Biochemist: The target is a DUF5615 domain-containing protein from Gammaproteobacteria.

Target sequence: MKLLLDENLSPRLPALLGDLYPGSQQVEQAGLRGATDSVVWEYAKSGGYVLVSKDNDFRQRSFQYGAPPKVVWLSVGNGGTSLILRLLRASRDEIEAFVAMPEAALLILSARPSHDANQG

Starting nanobody: QVQLVESGGGLVQAGGSLRLSCAASGSIFSIVIMGWYRQAPGKQRELVAAIYSTGSTKYADSVKGRFTISRDNAKNTVYLQMNSLKPGDTAVYYCNLLDLGGDILEDYWGQGTQVTVSS

This is the structural model for those sequences.
Amino acid sequence: MKLLLDENLSPRLPALLGDLYPGSQQVEQAGLRGATDSVVWEYAKSGGYVLVSKDNDFRQRSFQYGAPPKVVWLSVGNGGTSLILRLLRASRDEIEAFVAMPEAALLILSARPSHDANQG
Amino acid sequence: QVQLVESGGGLVQAGGSLRLSCAASGSIFSIVIMGWYRQAPGKQRELVAAIYSTGSTKYADSVKGRFTISRDNAKNTVYLQMNSLKPGDTAVYYCNLLDLGGDILEDYWGQGTQVTVSS
């Protein structure tokens, strides 16, 4: 399964995920820099991508239109690339199971930045 | 903190072979990728070979079929077997390790080892 990573996710992620999600792209690498959410949506649909985003618009589109594309929505707040990489690598089996379900359109993945105990 | 110790570089005639080793030590959490880059004088550093934590490998087109990356997970050591060496393979070869500890991604580099291929 291949991911289309939304514009606000790091363009480093496809290479860092190349073993688990071969063929993945980030929207700028796909030539979609500055494209509307509608254009990105149709690209993911026609290309057979799983659309990965932290943008609420794609979550709302998934509720409205269903799959395809299947959407993995990241509930990560201000979490950076490291958190997103860990989440996507750790969730490989969960995403695979989600993609295999014909009626499932949206998967929400949550993670928080790590905290040391007893933070001031 | 992670330290990378490279070995196996040197001078070799064209057509020969070398085996590079890179041993990682220190506070390693979860290695995502280990690999080899090279930089010839006046050129940009380029990827030669990488091996993911899953065992998947990636190679530069210029070395496919001649170089083989492998890893000993028990020793956190990566190897580059370089066969059919050409003068164009002359470069400083750097070991690289990408470790994901907690939610912090750490990028570690070795000091480099010179590989010189003479005709």

All structures and binding changes here come from a model's assessment of each variant's interface, not from measurement.

Numbering sequentially along each chain, what happens when the nanobody's Tyr52, in CDR2, goes to Gly?

Structural biologist: Predicted binding is greatly reduced. Tyr52 hydrogen-bonds to the backbone of target Ala15 and lies against target Gly18 and Asp19. Glycine offers neither the ring nor the hydroxyl, and the model can no longer place the nanobody reliably. The starting design remains our reference.

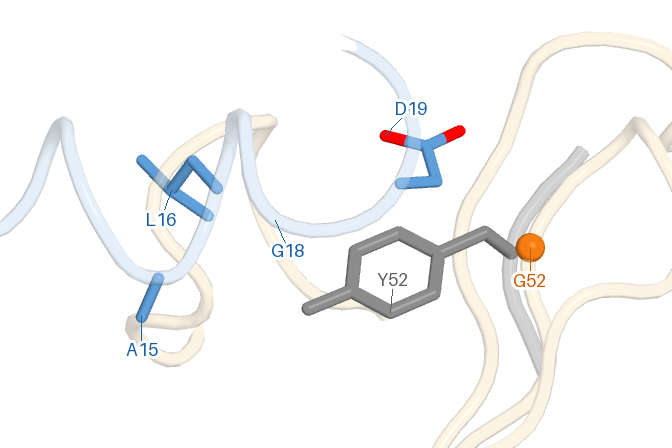
Tyr52 to Gly overlaid on the reference pose near Ala15, Gly18 and Asp19, with the old side chain gray, the new residue orange and target residues blue. The close-ups each come from a single predicted structure, whose polar contacts are dashed; some don't hold up in repeat predictions, and the text doesn't count them.

Biochemist: What about Ile33 to Lys, in CDR1?

Structural biologist: The calculation strongly disfavors it. Ile33 rests against target Leu16, while the mutant has no dependable binding mode. Putting a charge beside that nonpolar side chain is probably costly.

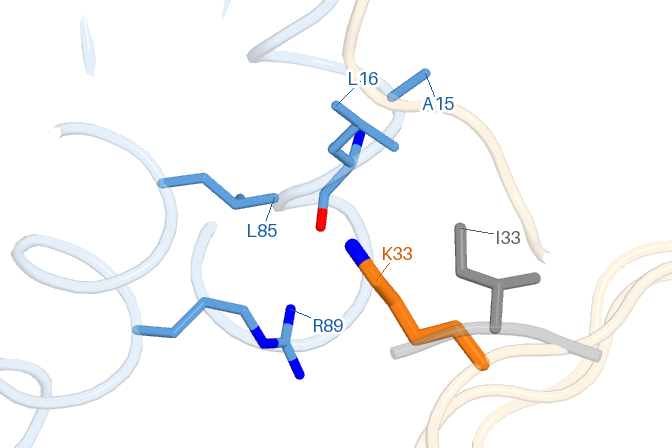
Ile33 to Lys overlaid on the reference pose, with target Ala15, Leu16, Leu85 and Arg89.

Biochemist: And Leu105 to Ala, in CDR3?

Structural biologist: Computed binding goes down sharply. Leu105 makes a hydrophobic contact with target Leu85. Alanine is presumably too short to reach it, and the docking becomes uncertain.

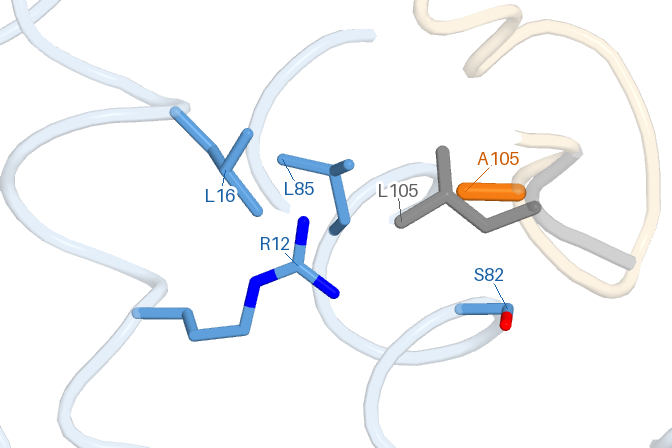
Leu105 to Ala overlaid on the reference pose, with target Leu16, Ser82 and Leu85.

Biochemist: How does Gly102 to Ser, in the same loop, fare?

Structural biologist: It is predicted to be harmless. Position 102 hydrogen-bonds to target Arg86 through its backbone, which serine does as well. The binder's Gly101 also gains a backbone bond to Arg86, and its Leu105 reaches target Ser82, but these bring no clear advantage, so the reference stays.

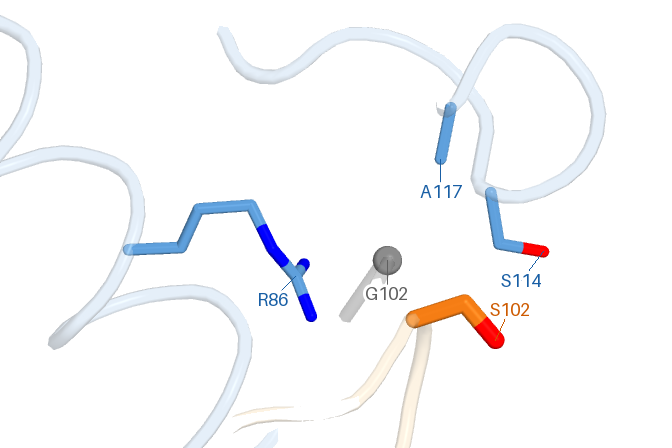
Gly102 to Ser, with target Arg86, Ser114 and Ala117.

Biochemist: Suppose we combine Ser56 to Gly in CDR2 with Asp107 to Asn in CDR3.

Structural biologist: That mutant badly underperforms in silico, with no trustworthy pose. In the reference, Ser56 sits against target Asp19, and Asp107 just grazes target Arg12. Removing the serine side chain or the negative charge near the arginine could matter, but the pair doesn't tell us which.

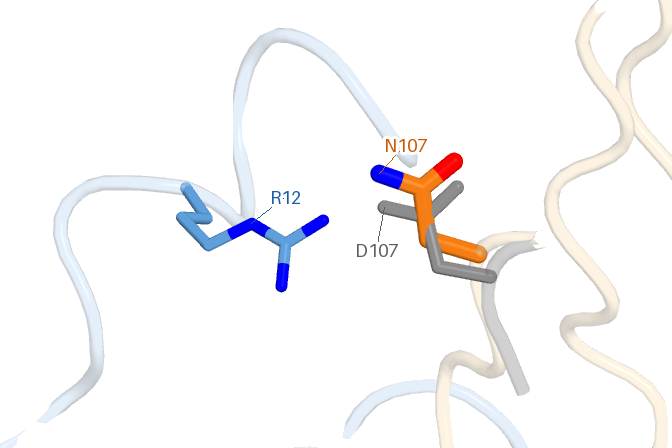
Asp107 to Asn overlaid on the reference pose, with target Arg12.

Biochemist: What does Thr54 to Asn in CDR2 do alongside Asp103 to Gln in CDR3?

Structural biologist: Predicted binding falls steeply. Thr54 both nestles against target Asp19 and hydrogen-bonds to it, while the backbone of Asp103 bonds to target Ser82. The model finds no convincing complex for the mutant. Asparagine may not reproduce threonine's fit against the carboxylate, though the glutamine could also be responsible.

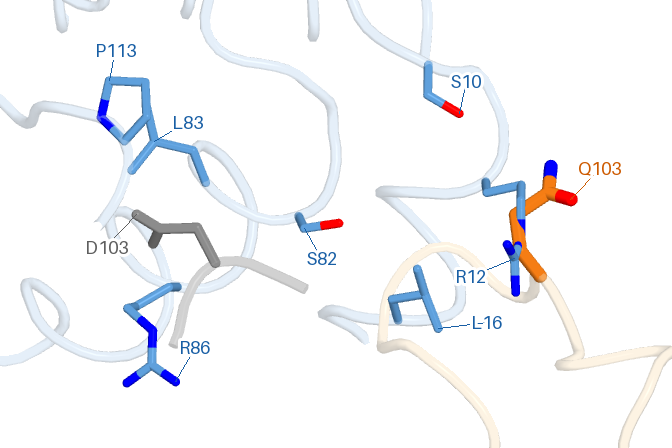
Asp103 to Gln overlaid on the reference pose, with target Arg12, Ser82 and Arg86.

Biochemist: And Tyr52 to Lys with Asp103 to Tyr?

Structural biologist: The pair is predicted to be very harmful, and the nanobody's placement is unresolved. Lysine might seem a match for target Asp19, but it gives up the flat ring lying over Gly18 and Asp19. Meanwhile, tyrosine adds bulk at a position whose backbone bonds to target Ser82. Either could explain the loss.

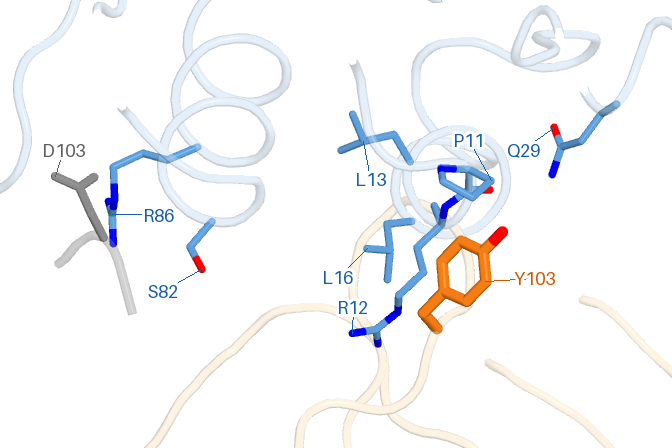
Asp103 to Tyr overlaid on the reference pose, with target Arg12, Leu16, Ser82 and Arg86.

Biochemist: What comes of Val32 to Asp, in CDR1, plus Gly102 to Tyr?

Structural biologist: Computed binding drops a long way, leaving no reliable pose. Val32 lightly brushes target Leu16 and Arg89, so aspartate would bring a charge near the leucine as well as the arginine. A large ring at 102 might also disturb the backbone bond to target Arg86. Their effects can't be separated.

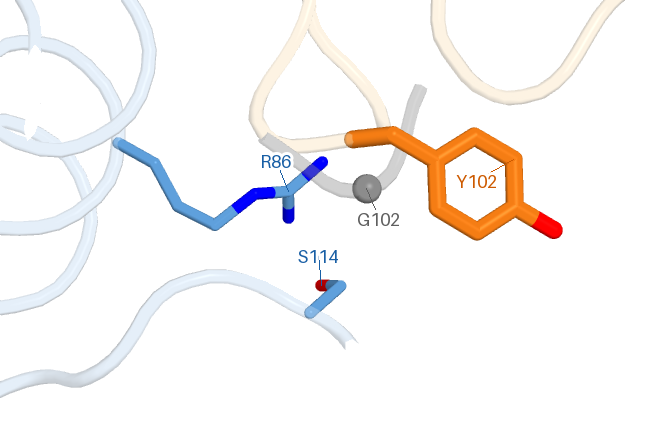
Gly102 to Tyr overlaid on the reference pose, with target Arg86 and Ser114.

Biochemist: How about Ser56 to Lys together with Gly102 to Pro?

Structural biologist: Predicted binding is improved, and this mutant becomes the reference. Lys56 lies against target Asp19 as serine did, now offering a complementary charge. Pro102 keeps the backbone bond to target Arg86, and the binder's Gly101 adds its own. Proline may stiffen the loop in a useful shape, but neither mutation is tested alone. The Gly101 bond also appears with Ser102, without benefit, so it is unlikely to be the whole explanation.

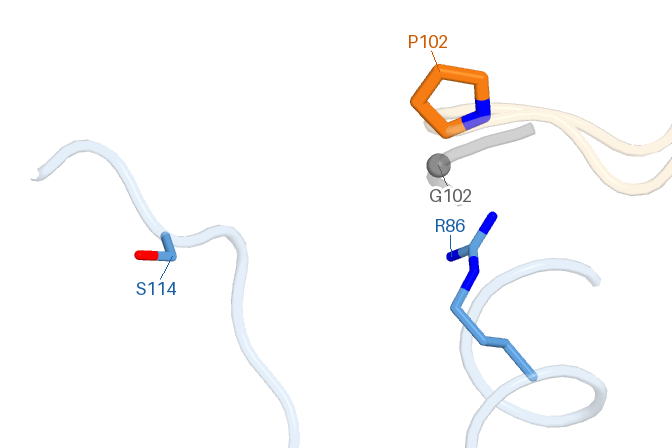
Gly102 to Pro, with target Arg86 and Ser114.

Biochemist: What is the effect of Leu98 to Trp, in CDR3?

Structural biologist: It outperforms the reference in silico and is carried forward. Leucine touches only target Leu16, whereas tryptophan spans Leu16 and Arg12, and the binder's Leu105 now meets Leu16 too. Some contacts go: Ile33 leaves Leu16, Asp103 loses its backbone bond to Ser82, and Asp107 loses a salt bridge that the previous reference makes with Arg12. The broad indole, suited to both a leucine and an arginine's long side chain, apparently more than compensates.

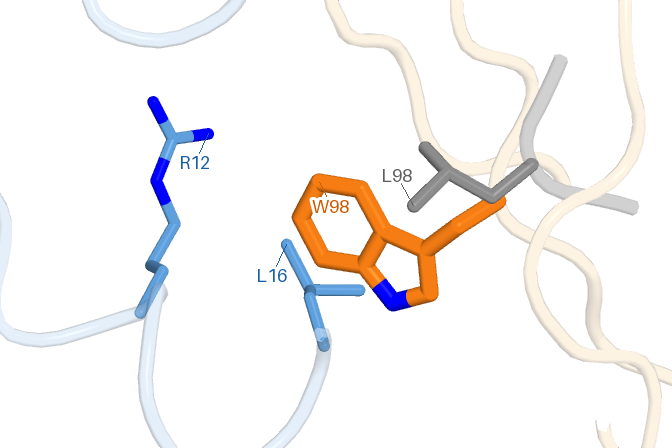
Leu98 to Trp, with target Arg12 and Leu16.

Biochemist: What if Tyr52 becomes Phe?

Structural biologist: Predicted binding is essentially unchanged, so we keep tyrosine. Phenylalanine loses the hydrogen bond to the target's Ala15 backbone but still covers Gly18 and Asp19, and the binder's Asp103 regains its bond to Ser82. This suggests that the ring matters more than the hydroxyl.

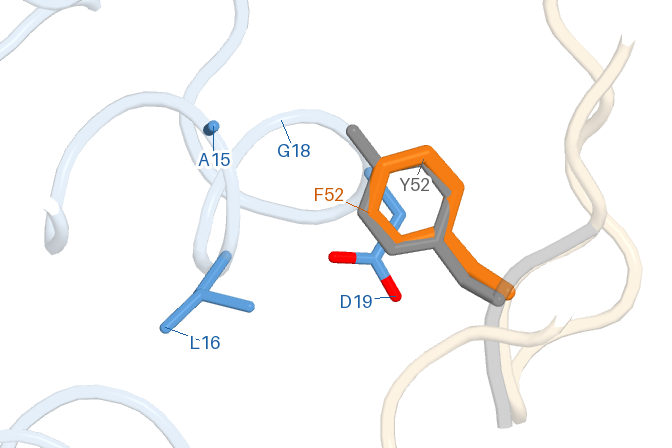
Tyr52 to Phe, with target Ala15, Gly18 and Asp19.

Biochemist: And Tyr52 to His with Thr54 to Tyr?

Structural biologist: That combination is heavily disfavored by the calculation, which cannot settle on a pose. Both original residues contact target Asp19. Histidine offers a smaller, more polar ring, while tyrosine at 54 replaces a compact hydrogen-bonding partner with a bulky one. Either change might spoil the fit.

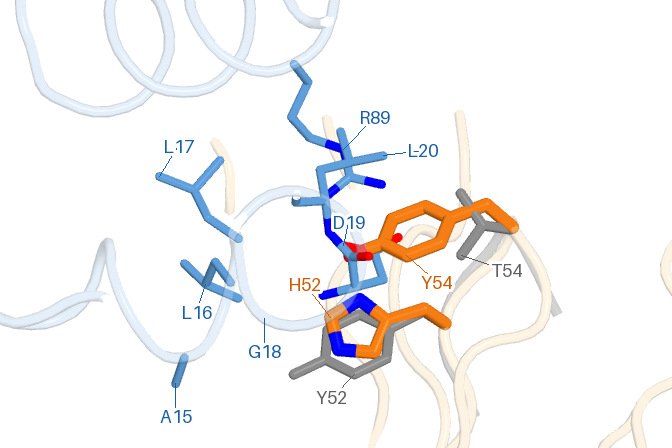
Tyr52 to His and Thr54 to Tyr overlaid on the reference pose, with target Ala15, Gly18, Asp19 and Arg89.

Biochemist: How does Tyr52 to Ala do?

Structural biologist: Computed binding is far lower, and the pose is again uncertain. A methyl group presumably cannot cover target Gly18 and Asp19 as a ring does. Since alanine behaves like glycine, the missing ring is a likelier cause than extra backbone flexibility.

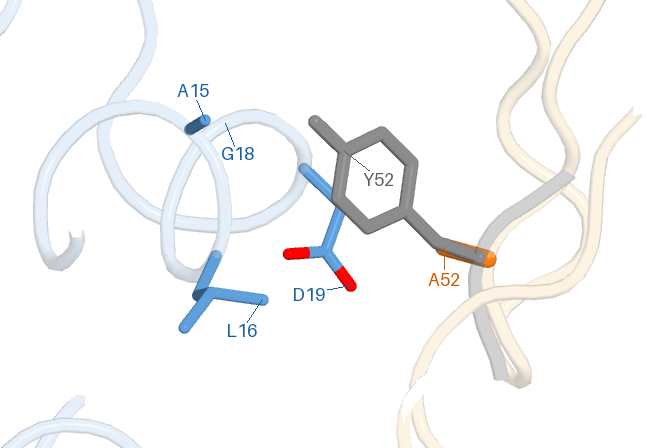
Tyr52 to Ala overlaid on the reference pose, with target Ala15, Gly18 and Asp19.

Biochemist: What about Trp98 back to Leu, with Leu100 to Phe, also in CDR3?

Structural biologist: The mutant underperforms by a wide margin in silico. Leu98 keeps target Leu16 but gives up Arg12. Leu100 fits against target Ser82, Leu85 and Arg86, whereas phenylalanine trades Ser82 for Arg89. The binder's Ile33 returns to Leu16 as Leu105 leaves it, and the salt bridge from Asp107 to Arg12 re-forms. Undoing the tryptophan likely explains part of the loss, and the shifted contacts at 100 may add to it.

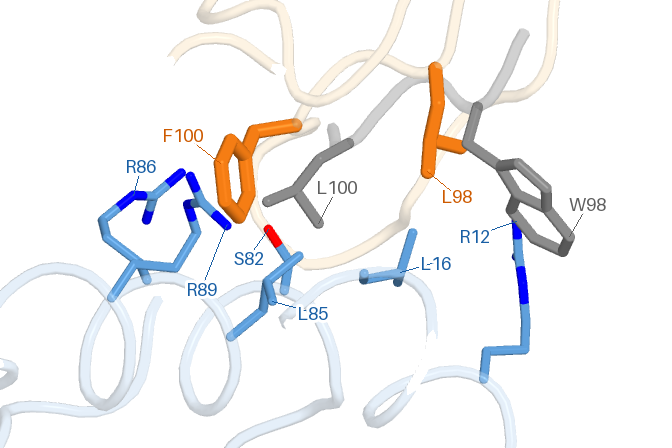
Trp98 to Leu and Leu100 to Phe, with target Arg12, Leu16, Ser82, Leu85, Arg86 and Arg89.

Biochemist: What happens with Ile104 to Thr and Asp107 to Glu, both in CDR3?

Structural biologist: They are predicted to be helpful together, and the reference now carries both. Position 104 only skims target Ser82 before and after, and neither acid at 107 holds a steady contact with the target. The contacts don't explain this gain.

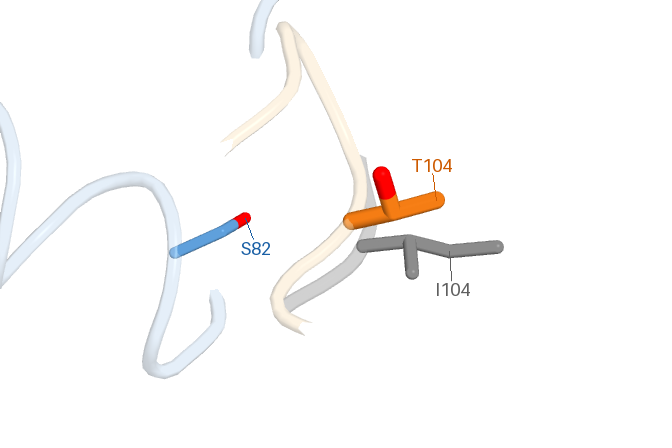
Ile104 to Thr, with target Ser82.

Biochemist: And Pro102 to Glu?

Structural biologist: Computed binding stays about level, so proline remains. Glutamate preserves the backbone bond to target Arg86 and adds a hydrogen bond to target His115. Elsewhere, the binder's Asp103 recovers its bond to Ser82, while Lys56 loses one that the reference makes to the Asp19 backbone. Proline's rigidity seems dispensable here.

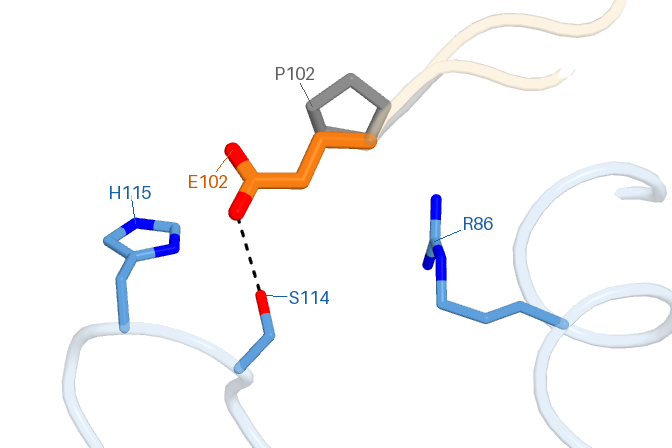
Pro102 to Glu, with target Arg86, Ser114 and His115.

Biochemist: How does Thr54 to Leu fare with Gly101 to Glu, in CDR3?

Structural biologist: Predicted binding is severely reduced, and no credible pose emerges. Leucine cannot make threonine's side-chain hydrogen bond to target Asp19. Gly101 bonds to target Arg86 through its backbone and may need a conformation that glutamate adopts poorly. Both explanations are plausible, and neither is isolated.

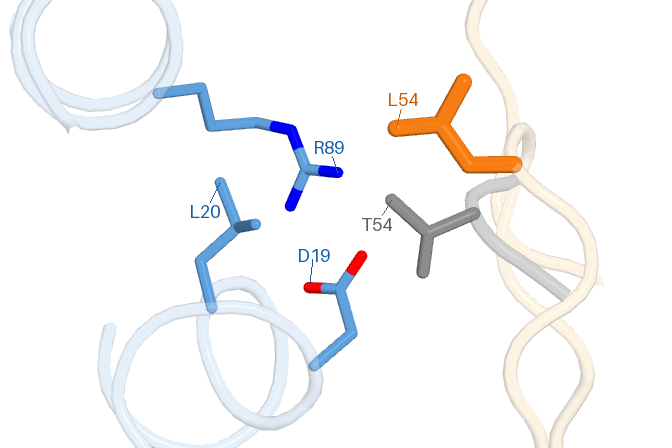
Thr54 to Leu, with target Asp19, Leu20 and Arg89.

Biochemist: What about Tyr52 to Trp with Asp103 to Asn?

Structural biologist: The calculation rates it about even with the reference, which we retain. Tryptophan reproduces tyrosine's bond to the target's Ala15 backbone and its contact with Gly18 and Asp19, consistent with a need for a sizeable aromatic ring. Asp103 is only marginally in touch with target Ser82 and Ser114, and asparagine keeps just the light Ser82 contact.

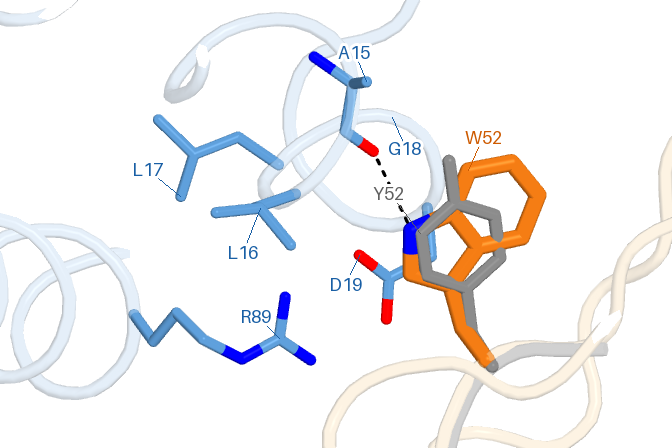
Tyr52 to Trp, with target Ala15, Gly18 and Asp19.

Biochemist: And Leu105 to Asn?

Structural biologist: It is predicted to be highly harmful. Leu105 now sits against target Leu16, Ser82 and Leu85, and with asparagine the model loses its confidence in the complex. Asparagine is near leucine in size but polar, so together with the alanine mutant it suggests that this spot needs hydrophobic bulk.

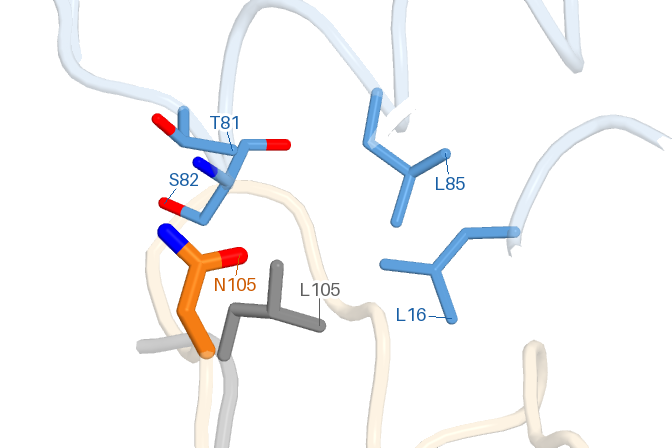
Leu105 to Asn overlaid on the reference pose, with target Leu16, Ser82 and Leu85.

Biochemist: Which design comes out best overall?

Structural biologist: The one combining Ser56 to Lys, Leu98 to Trp, Gly102 to Pro, Ile104 to Thr and Asp107 to Glu. It far outperforms the starting nanobody in silico, with a confidently modelled interface.

Its sequence is: QVQLVESGGGLVQAGGSLRLSCAASGSIFSIVIMGWYRQAPGKQRELVAAIYSTGKTKYADSVKGRFTISRDNAKNTVYLQMNSLKPGDTAVYYCNLWDLGPDTLEEYWGQGTQVTVSS

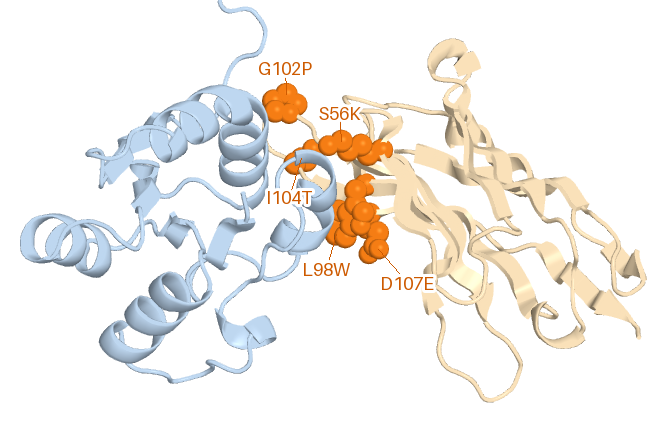
The final complex, with the target pale blue, the nanobody pale orange and the side chains that differ from the start as orange spheres.

Biochemist: So what does this target want from a binder?

Structural biologist: The predictions favor nonpolar cover for the helical surface around target Leu16 and Leu85. On the binder, that means tryptophan at 98, reaching Arg12 as well as Leu16, and leucine at 105. Leu100 and Val32 complete the cover in the best design, though neither is varied alone.

Around target Gly18 and Asp19, they favor a sizeable aromatic at binder position 52: tyrosine, phenylalanine or, in the pairing tried, tryptophan. Thr54 and Lys56 hydrogen-bond to Asp19, and Ser53 to Arg89, so polar side chains appear to suit this edge. Target Arg86 is held by the binder's backbone at 101 and 102, and position 102 accepts glycine, serine, proline or glutamate.

The calculations argue against glycine or alanine at 52, a small or polar residue at 105, and lysine at 33. Replacing Thr54, Leu100 or Gly101 also looks risky, although that evidence comes only from paired mutations.